# Minibinder design against TsaE

The target was the tRNA threonylcarbamoyladenosine biosynthesis protein TsaE from Halanaerobiales.

Target sequence: MDDNILTIISSSEDETYSLGENIGELVEAGQIILLAGDLGAGKTVLAQGICSGLGVLEDVTSPTFNIINEYEGDFTVYHMDLYRLEKDEELYDLAIEEYLDSDGVVIIEWPDLAYDLLPPDFIYIRINRLSEEEREISIEGEGERSLTLLERLEEYVDFGY

Starting binder sequence: MSFTREELYELTELARAALRRKIAAIEAEGEPKSLEGVKDYRYHRYALAVAERYLANGGDVEALSPRELRILRVEALIELRAR

Modelled complex:
């Protein structure tokens, strides 16, 4: 039985943002967080919440054009969006692996292209639309740091969600 | 969201069938290699295992862990929305 998955229903953008805040409050240095889901699913809202929980005070915006936005909070936070990248060579050109190996916190929207570069410890979050307002959010941890984060997050999340 | 015992059982039967179809479709295309594919396949197999155990136990929610019950209720909600 695979018990490293937590599933949550979010009924609004505010709830998605609050989940992000709870995650961000639990993050340790070097945490990698992957955000998957279709356009408009709420990945950026979740990322904004995570950054808020990490103590980032400036406005967090989508990194679609810059590819990588850098913020300062409890740790340096690298917020990435790989949507526009098509080839592995682009990851090398942007030195993505250096960010993944750093002590910073890395948040990646549209992470598929980076799969082969991932260290063995990360959180993978999928957001699926259930209705106009409702989202199914599944959170999976790999590696000791990420599994610990998942267990602590479960203590935050009342199962009445 | 609260389901009666009967509602959860019936929706879980539908979820089991849907999960079996999703898994079969994935397996027919060969073992997934992308991140999304690998994670989707793992998730569907885990959810199916929970649904099958719940149904085999006659719908006994007390036998499920809190994480398992959450997954079951989420899968039930997915089937309810598909109606």
């Amino acid at each position: 039985m695979d018990d490293n998955i937590l599933t949550i229903i979010s009924s609004s953008e505010d709830e998605t943002y609050s989940l992000g805040e709870n995650i961000g409050e639990l993050v340790e240095a070097g945490q990698i967080i992957l955000l998957a889901g279709d356009l408009g699913a709420g990945k950026t809202v979740l990322a904004q919440g995570i950054c808020s929980g990490l103590g980032v005070l400036e406005d967090v915006t989508s990194p679609t054009f810059n590819i990588i936005n850098e913020y300062e909070g409890d740790f340096t936070v690298y917020h990435m969006d790989l949507y526009r990248l098509e080839k592995d060579e682009e990851l090398y050109d942007l030195a993505i692996e250096e960010y993944l190996d750093s002590d910073g916190v890395v948040i990646i929207e549209w992470p598929d292209l980076a799969y082969d570069l991932l260290p063995p410890d990360f959180i993978y979050i999928r957001i699926n639309r259930l209705s106009e307002e409702e989202r199914e959010i599944s959170i999976e941890g790999e590696g000791e740091r990420s599994l610990t984060l998942l267990e602590r997050l479960e203590e935050y999340v009342d199962f009445g969600y | 969201m609260s389901f009666t015992r009967e509602e959860l059982y019936e929706l879980t039967e539908l979820a089991r069938a849907a999960l079996r179809r999703k898994i079969a479709a994935i397996e027919a295309e060969g073992e997934p290699k992308s991140l999304e594919g690998v994670k989707d396949y793992r998730y569907h197999r885990y959810a199916l295992a929970v649904a099958e155990r719940y149904l085999a136990n006659g719908g006994d929610v007390e036998a499920l862990s809190p994480r398992e019950l959450r997954i079951l209720r989420v899968e039930a909600l997915i089937e309810l929305r598909a109606r």

All structures and binding effects described here came from computation, with none measured in an experiment.

## The middle of the binder's second helix

The first candidate carried D40E, lengthening a binder aspartate that formed a salt bridge with the target's R126. The substitution was predicted to diminish binding. The glutamate only grazed R126, although the binder's Y46 picked up a contact with the target's D3. Since the charge was unchanged, the extra methylene probably put the carboxylate in a poorer position for pairing.

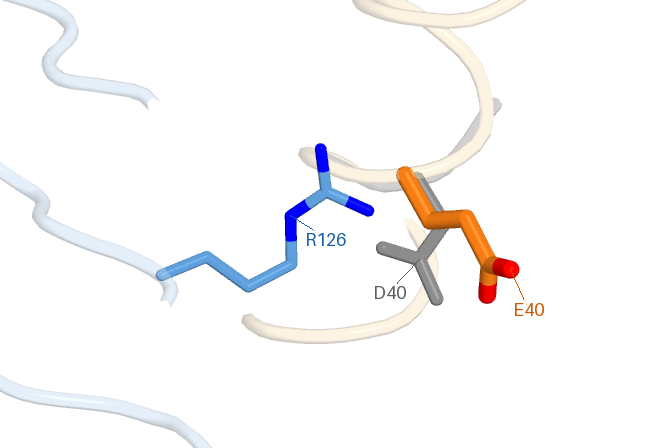
Close-up of D40E beside the target's R126, with the old side chain in gray, the new one in orange and target residues in blue. Throughout, dashed lines are the polar contacts of just the one model drawn; the description keeps to bonds found in a majority of the models.

K39V, also made on the starting design, replaced a lysine that lay against the target's F122, Y124 and E140 and formed salt bridges with E140 and E142. This candidate was a poorer predicted binder. Valine kept only the contact with Y124, which suggested that a short, branched side chain could not span this patch.

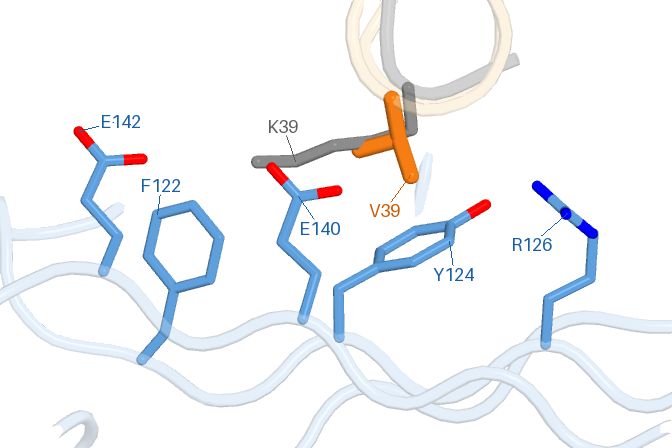
K39V shown with target residues F122, Y124, R126, E140 and E142.

D40P put proline in place of the aspartate paired with the target's R126. The result was a large predicted loss, and the complex could not be modelled with confidence. Proline lacks both the negative charge and the backbone amide hydrogen that a helix needs, so it may have disturbed the helix as well as the pairing.

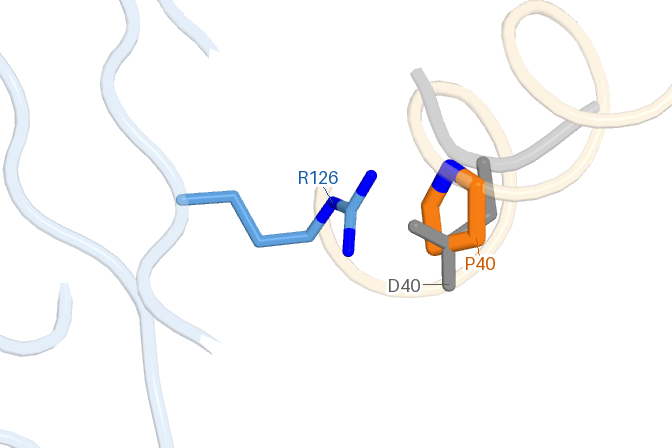
D40P near the target's R126.

K39M exchanged the lysine spanning the target's F122, Y124, E140 and E142 for an uncharged side chain of similar length. It was predicted to boost binding, and the candidate became the best design so far. Methionine gave up the salt bridges but still rested on F122, Y124 and E140. Elsewhere, the binder's M1, L35 and V38 gained contacts with the target's I9, L118 and Y115, respectively. Long, nonpolar packing against the aromatic rings was apparently worth more here than charge pairing.

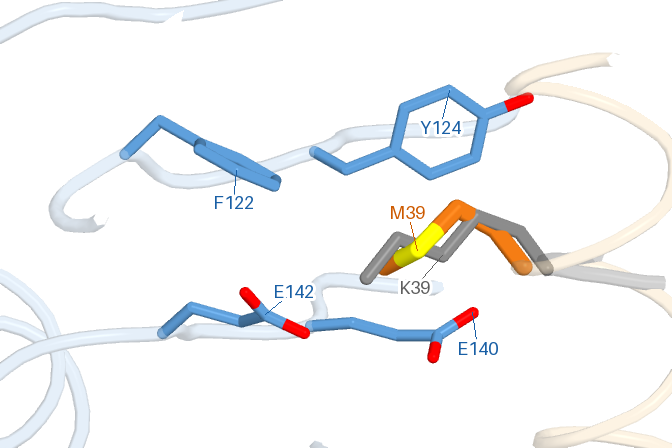
K39M with F122, Y124, E140 and E142 of the target.

## The binder's third helix and N-terminus

On the K39M design, R67S removed a third-helix arginine that hydrogen-bonded to the backbone of the target's D3 and made a salt bridge with E154. Predicted binding was about the same. Serine hardly reached E154, while the binder's Y43 gained a hydrogen bond to the target's E136 and its I78 lost touch with the target's L130. The arginine's polar contacts seemed to bring little net benefit.

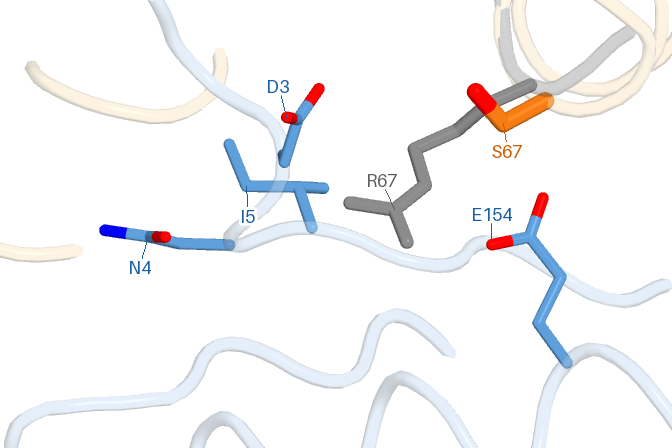
R67S alongside target residues D3, N4, I5 and E154.

M1R changed the binder's first residue, which leaned on the target's I9. The prediction scarcely moved. Arginine found no lasting partner, and the contact between the binder's I78 and the target's L130 dropped out. A chain end is often mobile, which may explain why its packing was dispensable.

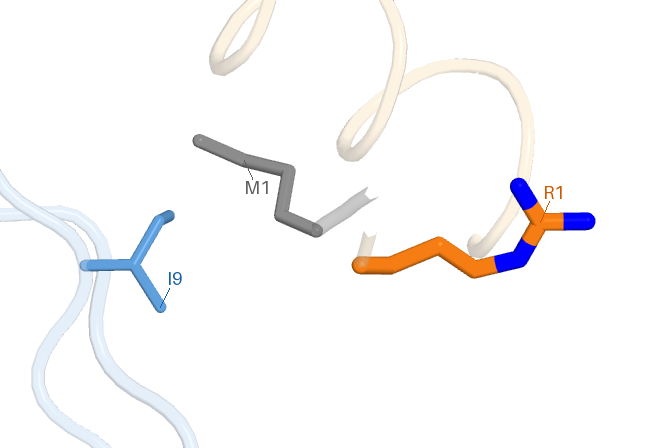
The binder's M1R substitution near the target's I9.

E68I replaced a binder glutamate that had no consistent contact with the target. It was expected neither to help nor to hurt. Isoleucine also stayed clear of the target, so its added hydrophobic surface presumably had nothing to cover.

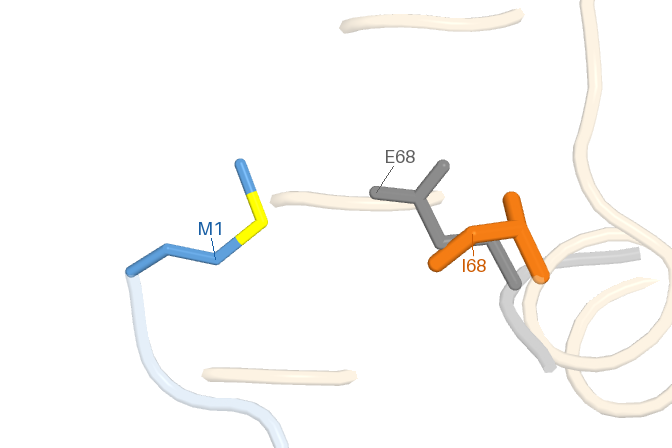
The binder's E68I substitution with the target's M1.

## The aromatic patch and the target's N-terminal segment

M39R put a positive charge back where methionine packed against the target's F122, Y124 and E140. The outcome was a predicted loss, and methionine stayed. Arginine touched Y124 and E142 and restored the salt bridges to E140 and E142, but it left F122. The binder's M1, V38 and I78 also lost their contacts with the target's I9, Y115 and E136. As with lysine, pairing with the glutamates seemed a poor trade for nonpolar packing.

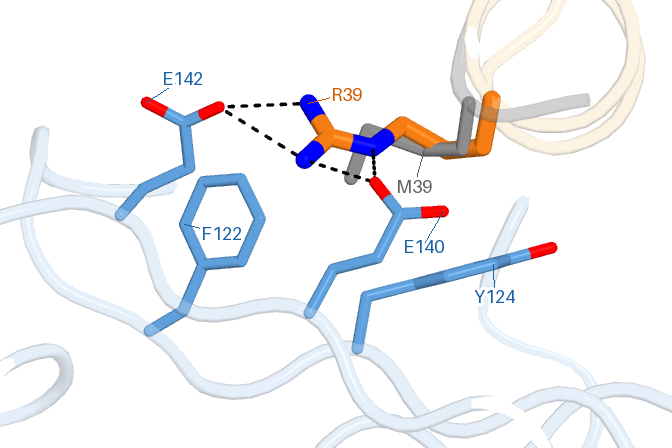
M39R among the target's F122, Y124, E140 and E142.

Y46F took the hydroxyl off a binder tyrosine lying against the target's D2 and I5. Binding was predicted to be essentially unchanged, and tyrosine was retained. Phenylalanine made the same contacts, though the binder's M1 came away from the target's I9. At this stage the ring appeared to be all that the position used.

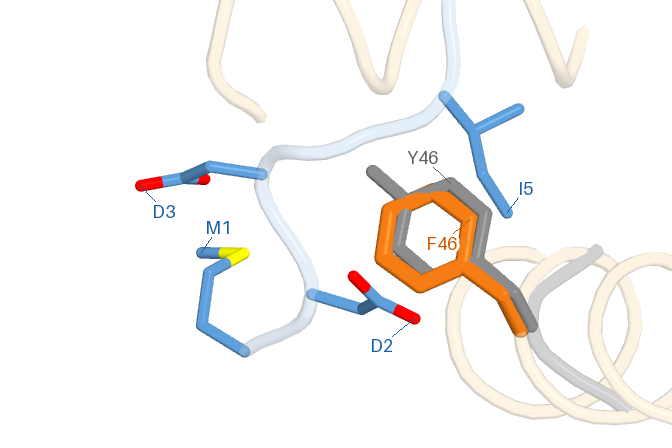
Y46F with target residues M1, D2, D3 and I5.

I71M altered a third-helix isoleucine that sat on the target's T7. This candidate was a better predicted binder, and K39M+I71M became the best design so far. Methionine packed against the target's I5 instead. Its longer, unbranched side chain could plausibly reach a more hydrophobic partner than threonine, and it also tends to suit a helix well.

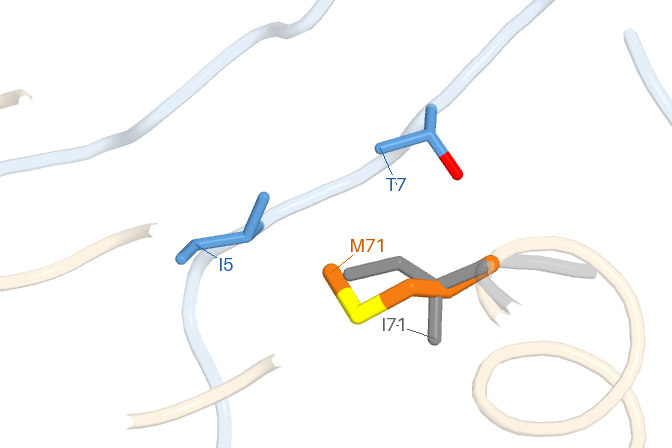
I71M next to the target's I5 and T7.

## Between the target's first strand and its C-terminal helix

In K39M+I71M, the binder's R67 formed salt bridges with the target's D3 and E154 and a hydrogen bond to the D3 backbone. Replacing it through R67H made no appreciable difference to predicted binding. Histidine hydrogen-bonded to E154 and the backbones of D2 and I5, and packed against D2 and E154. Meanwhile, the binder's R70 and V74 lost contact with the target's T7 and E136. One set of polar interactions had apparently been swapped for another of similar value.

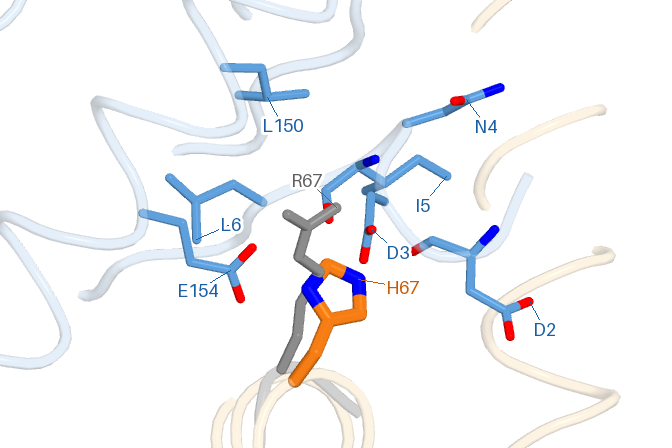
R67H with the target's D2, D3, N4, I5, L6, L150 and E154.

R67F substituted a nonpolar ring for the same arginine and its links to the target's D3 and E154. It gave a predicted gain, making K39M+I71M+R67F the best design so far. Phenylalanine settled among the target's N4, I5, L6, L150, E151 and E154, and the binder's Y46 now packed on N4 and hydrogen-bonded to it. The binder's R70 and L77 lost their contacts with the target's T7 and L130. The likely benefit was burial against I5, L6 and L150, a hydrophobic surface that arginine, serine and histidine had not packed against.

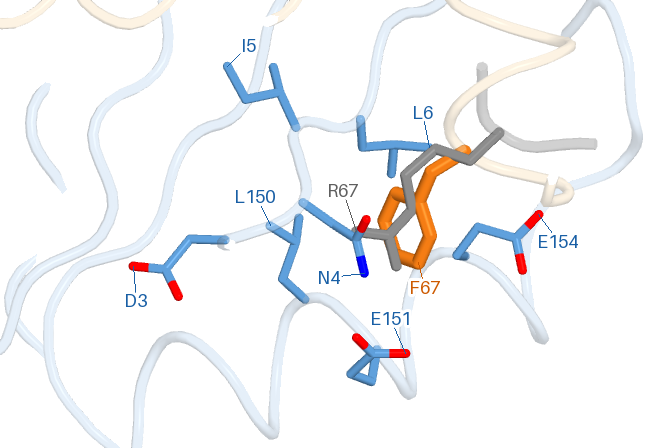
R67F with the target's D3, N4, I5, L6, L150, E151 and E154.

## The contact with the target's D112

E36L replaced a binder glutamate whose backbone hydrogen-bonded to the target's D112, with the two negative side chains close together. The substitution was expected to hurt binding and was not kept. Leucine preserved the backbone bond, and the binder's L35 added its own to D112. Across the interface, the binder's S65 and F67 engaged the target's D3, while its Y46 and F67 let go of N4. Removing an apparent repulsion was therefore not enough. The lost N4 contacts may have mattered, but the local contacts did not explain the result.

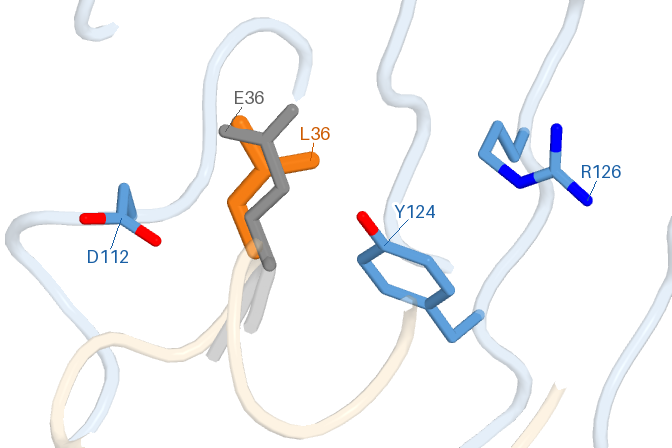
E36L beside target residues D112, Y124 and R126.

## The target's C-terminal helix and tail

R70L removed a binder arginine that formed a salt bridge with the target's E154, hydrogen-bonded to the V157 backbone and lay against F159. It was predicted to diminish binding sharply, and no reliable bound arrangement emerged, so leucine's contacts were uncertain. Leucine can supply neither the charge nor the hydrogen bond, and arginine probably served as an anchor by combining both with packing along its length.

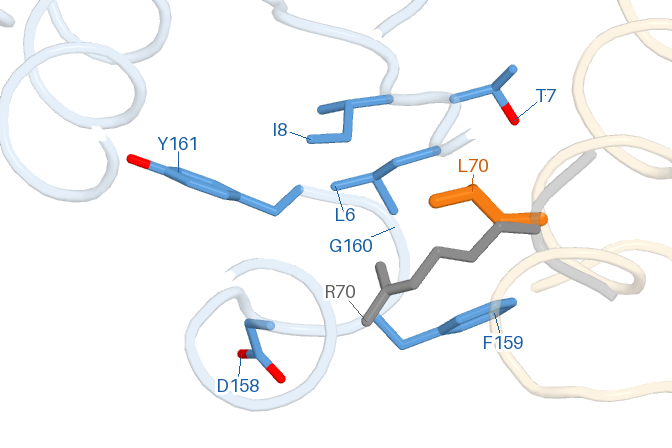
R70L laid onto the earlier design's pose, with the target's L6, T7, I8, D158, F159, G160 and Y161.

F67Y added a hydroxyl to the binder ring nestled among the target's N4, I5, L6, L150, E151 and E154. The candidate was a poorer predicted binder, so phenylalanine remained. Tyrosine hydrogen-bonded to the L150 backbone and kept most of the packing, apart from E151. The binder's I78 regained the target's L130, but its L35 and V38 lost the target's L118 and Y115, and its Y46 lost the hydrogen bond to N4. Accommodating the hydroxyl may have shifted the binder at a cost that the new bond did not repay.

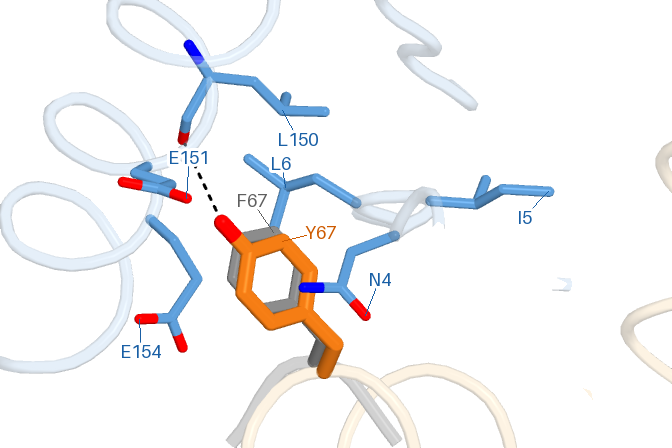
F67Y amid the target's N4, I5, L6, L150, E151 and E154.

## The edges of the interface

K33W placed a bulky aromatic in the loop before the binder's second helix, where lysine only brushed the target's Y115. A large predicted loss followed. Tryptophan made no more of Y115 than lysine had. The binder's Y46 and F67 lost their contacts with the target's N4, while its I78 gained one with L130. These distant changes did not readily account for so large a drop, though an exposed tryptophan may have suited the loop poorly.

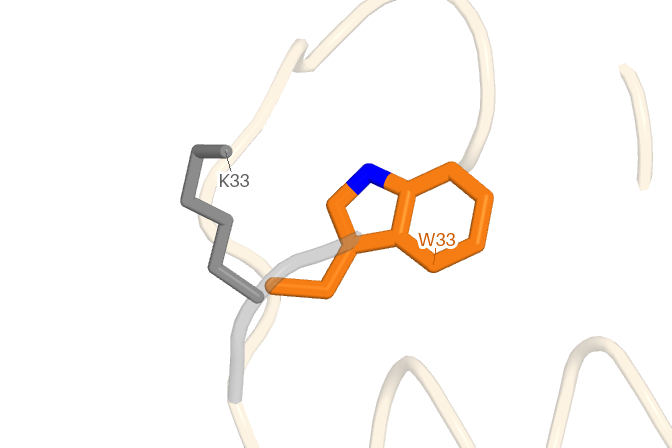
K33W, with no target residue close enough to be drawn.

L77M changed a third-helix leucine resting on the target's I9. Predicted binding held roughly level, and leucine was kept. Methionine packed on the same residue, suggesting that either nonpolar side chain could cover it.

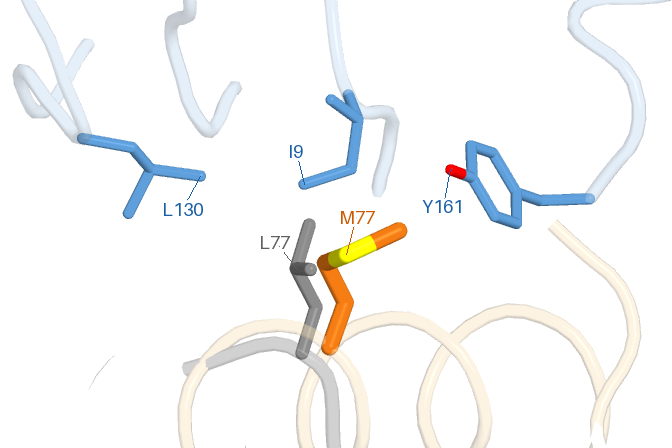
L77M with target residues I9, L130 and Y161.

S34N enlarged a binder loop serine that made only glancing contact with the target's Y115. There was no clear predicted gain or loss. Asparagine skimmed D112 and Y115, probably too lightly to matter.

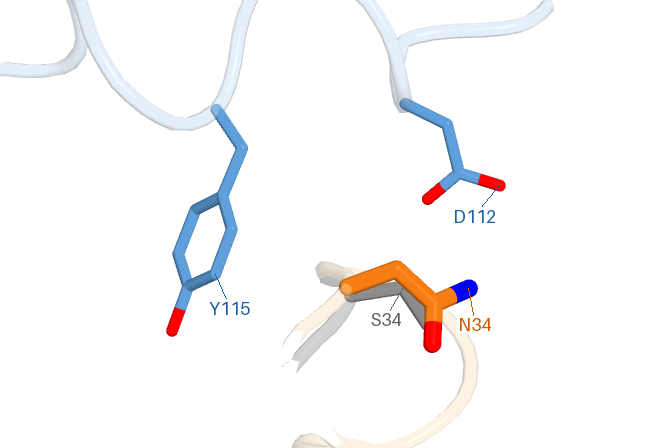
S34N near the target's D112 and Y115.

## The interface as a whole

The best design overall was K39M+I71M+R67F. It was a far better predicted binder than the starting design, and its interface was modelled with confidence.

Final binder sequence: MSFTREELYELTELARAALRRKIAAIEAEGEPKSLEGVMDYRYHRYALAVAERYLANGGDVEALSPFELRMLRVEALIELRAR

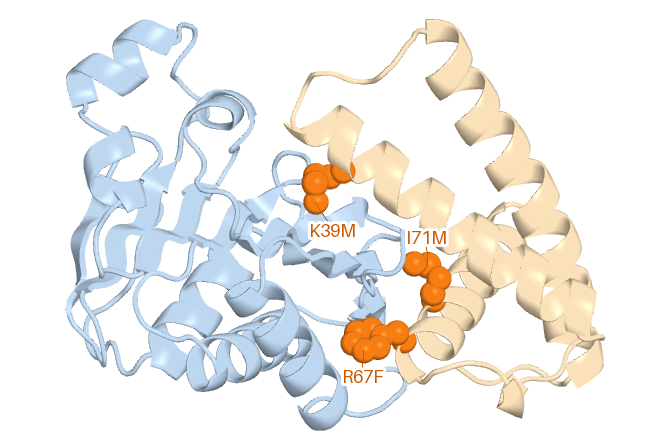
The whole final complex, with the target in pale blue, the binder in pale orange and side chains that differ from the start as orange spheres.

The predictions favored well-fitted nonpolar side chains, even where they displaced salt bridges. Binder position 39 did best with long, flexible methionine, which finally rested on the target's Y124 and E140. Position 71 favored methionine against the target's I5 and T7. Position 67 favored phenylalanine between the target's first strand and the helix bearing L150, with no added hydroxyl.

Some charges were worth keeping. The predictions strongly favored arginine over leucine at binder position 70, beside the target's E154, V157 and F159. They also preferred the original E36, despite its nearness to the target's D112. Aspartate was the best residue tried at position 40 in the starting design, although its salt bridge to the target's R126 was not among the final contacts.

Several other binder residues supported the modelled interface without being varied. L35 and V38 packed around the target's Y115, Y43 hydrogen-bonded to E136, and V74 covered T7 and I9. The binder's R42 paired with the target's E140 and E142, and its R81 with E134. Of the supporting positions that were varied, 46 accepted either aromatic tried, before its hydroxyl engaged the target's N4, and 77 accepted leucine or methionine.

The predictions argued against a short or positively charged residue at binder position 39, glutamate or especially proline at 40, and tryptophan at 33. Above all, they favored hydrophobic side chains where the target offered a surface to bury them against, while leaving the arginine at 70 in place.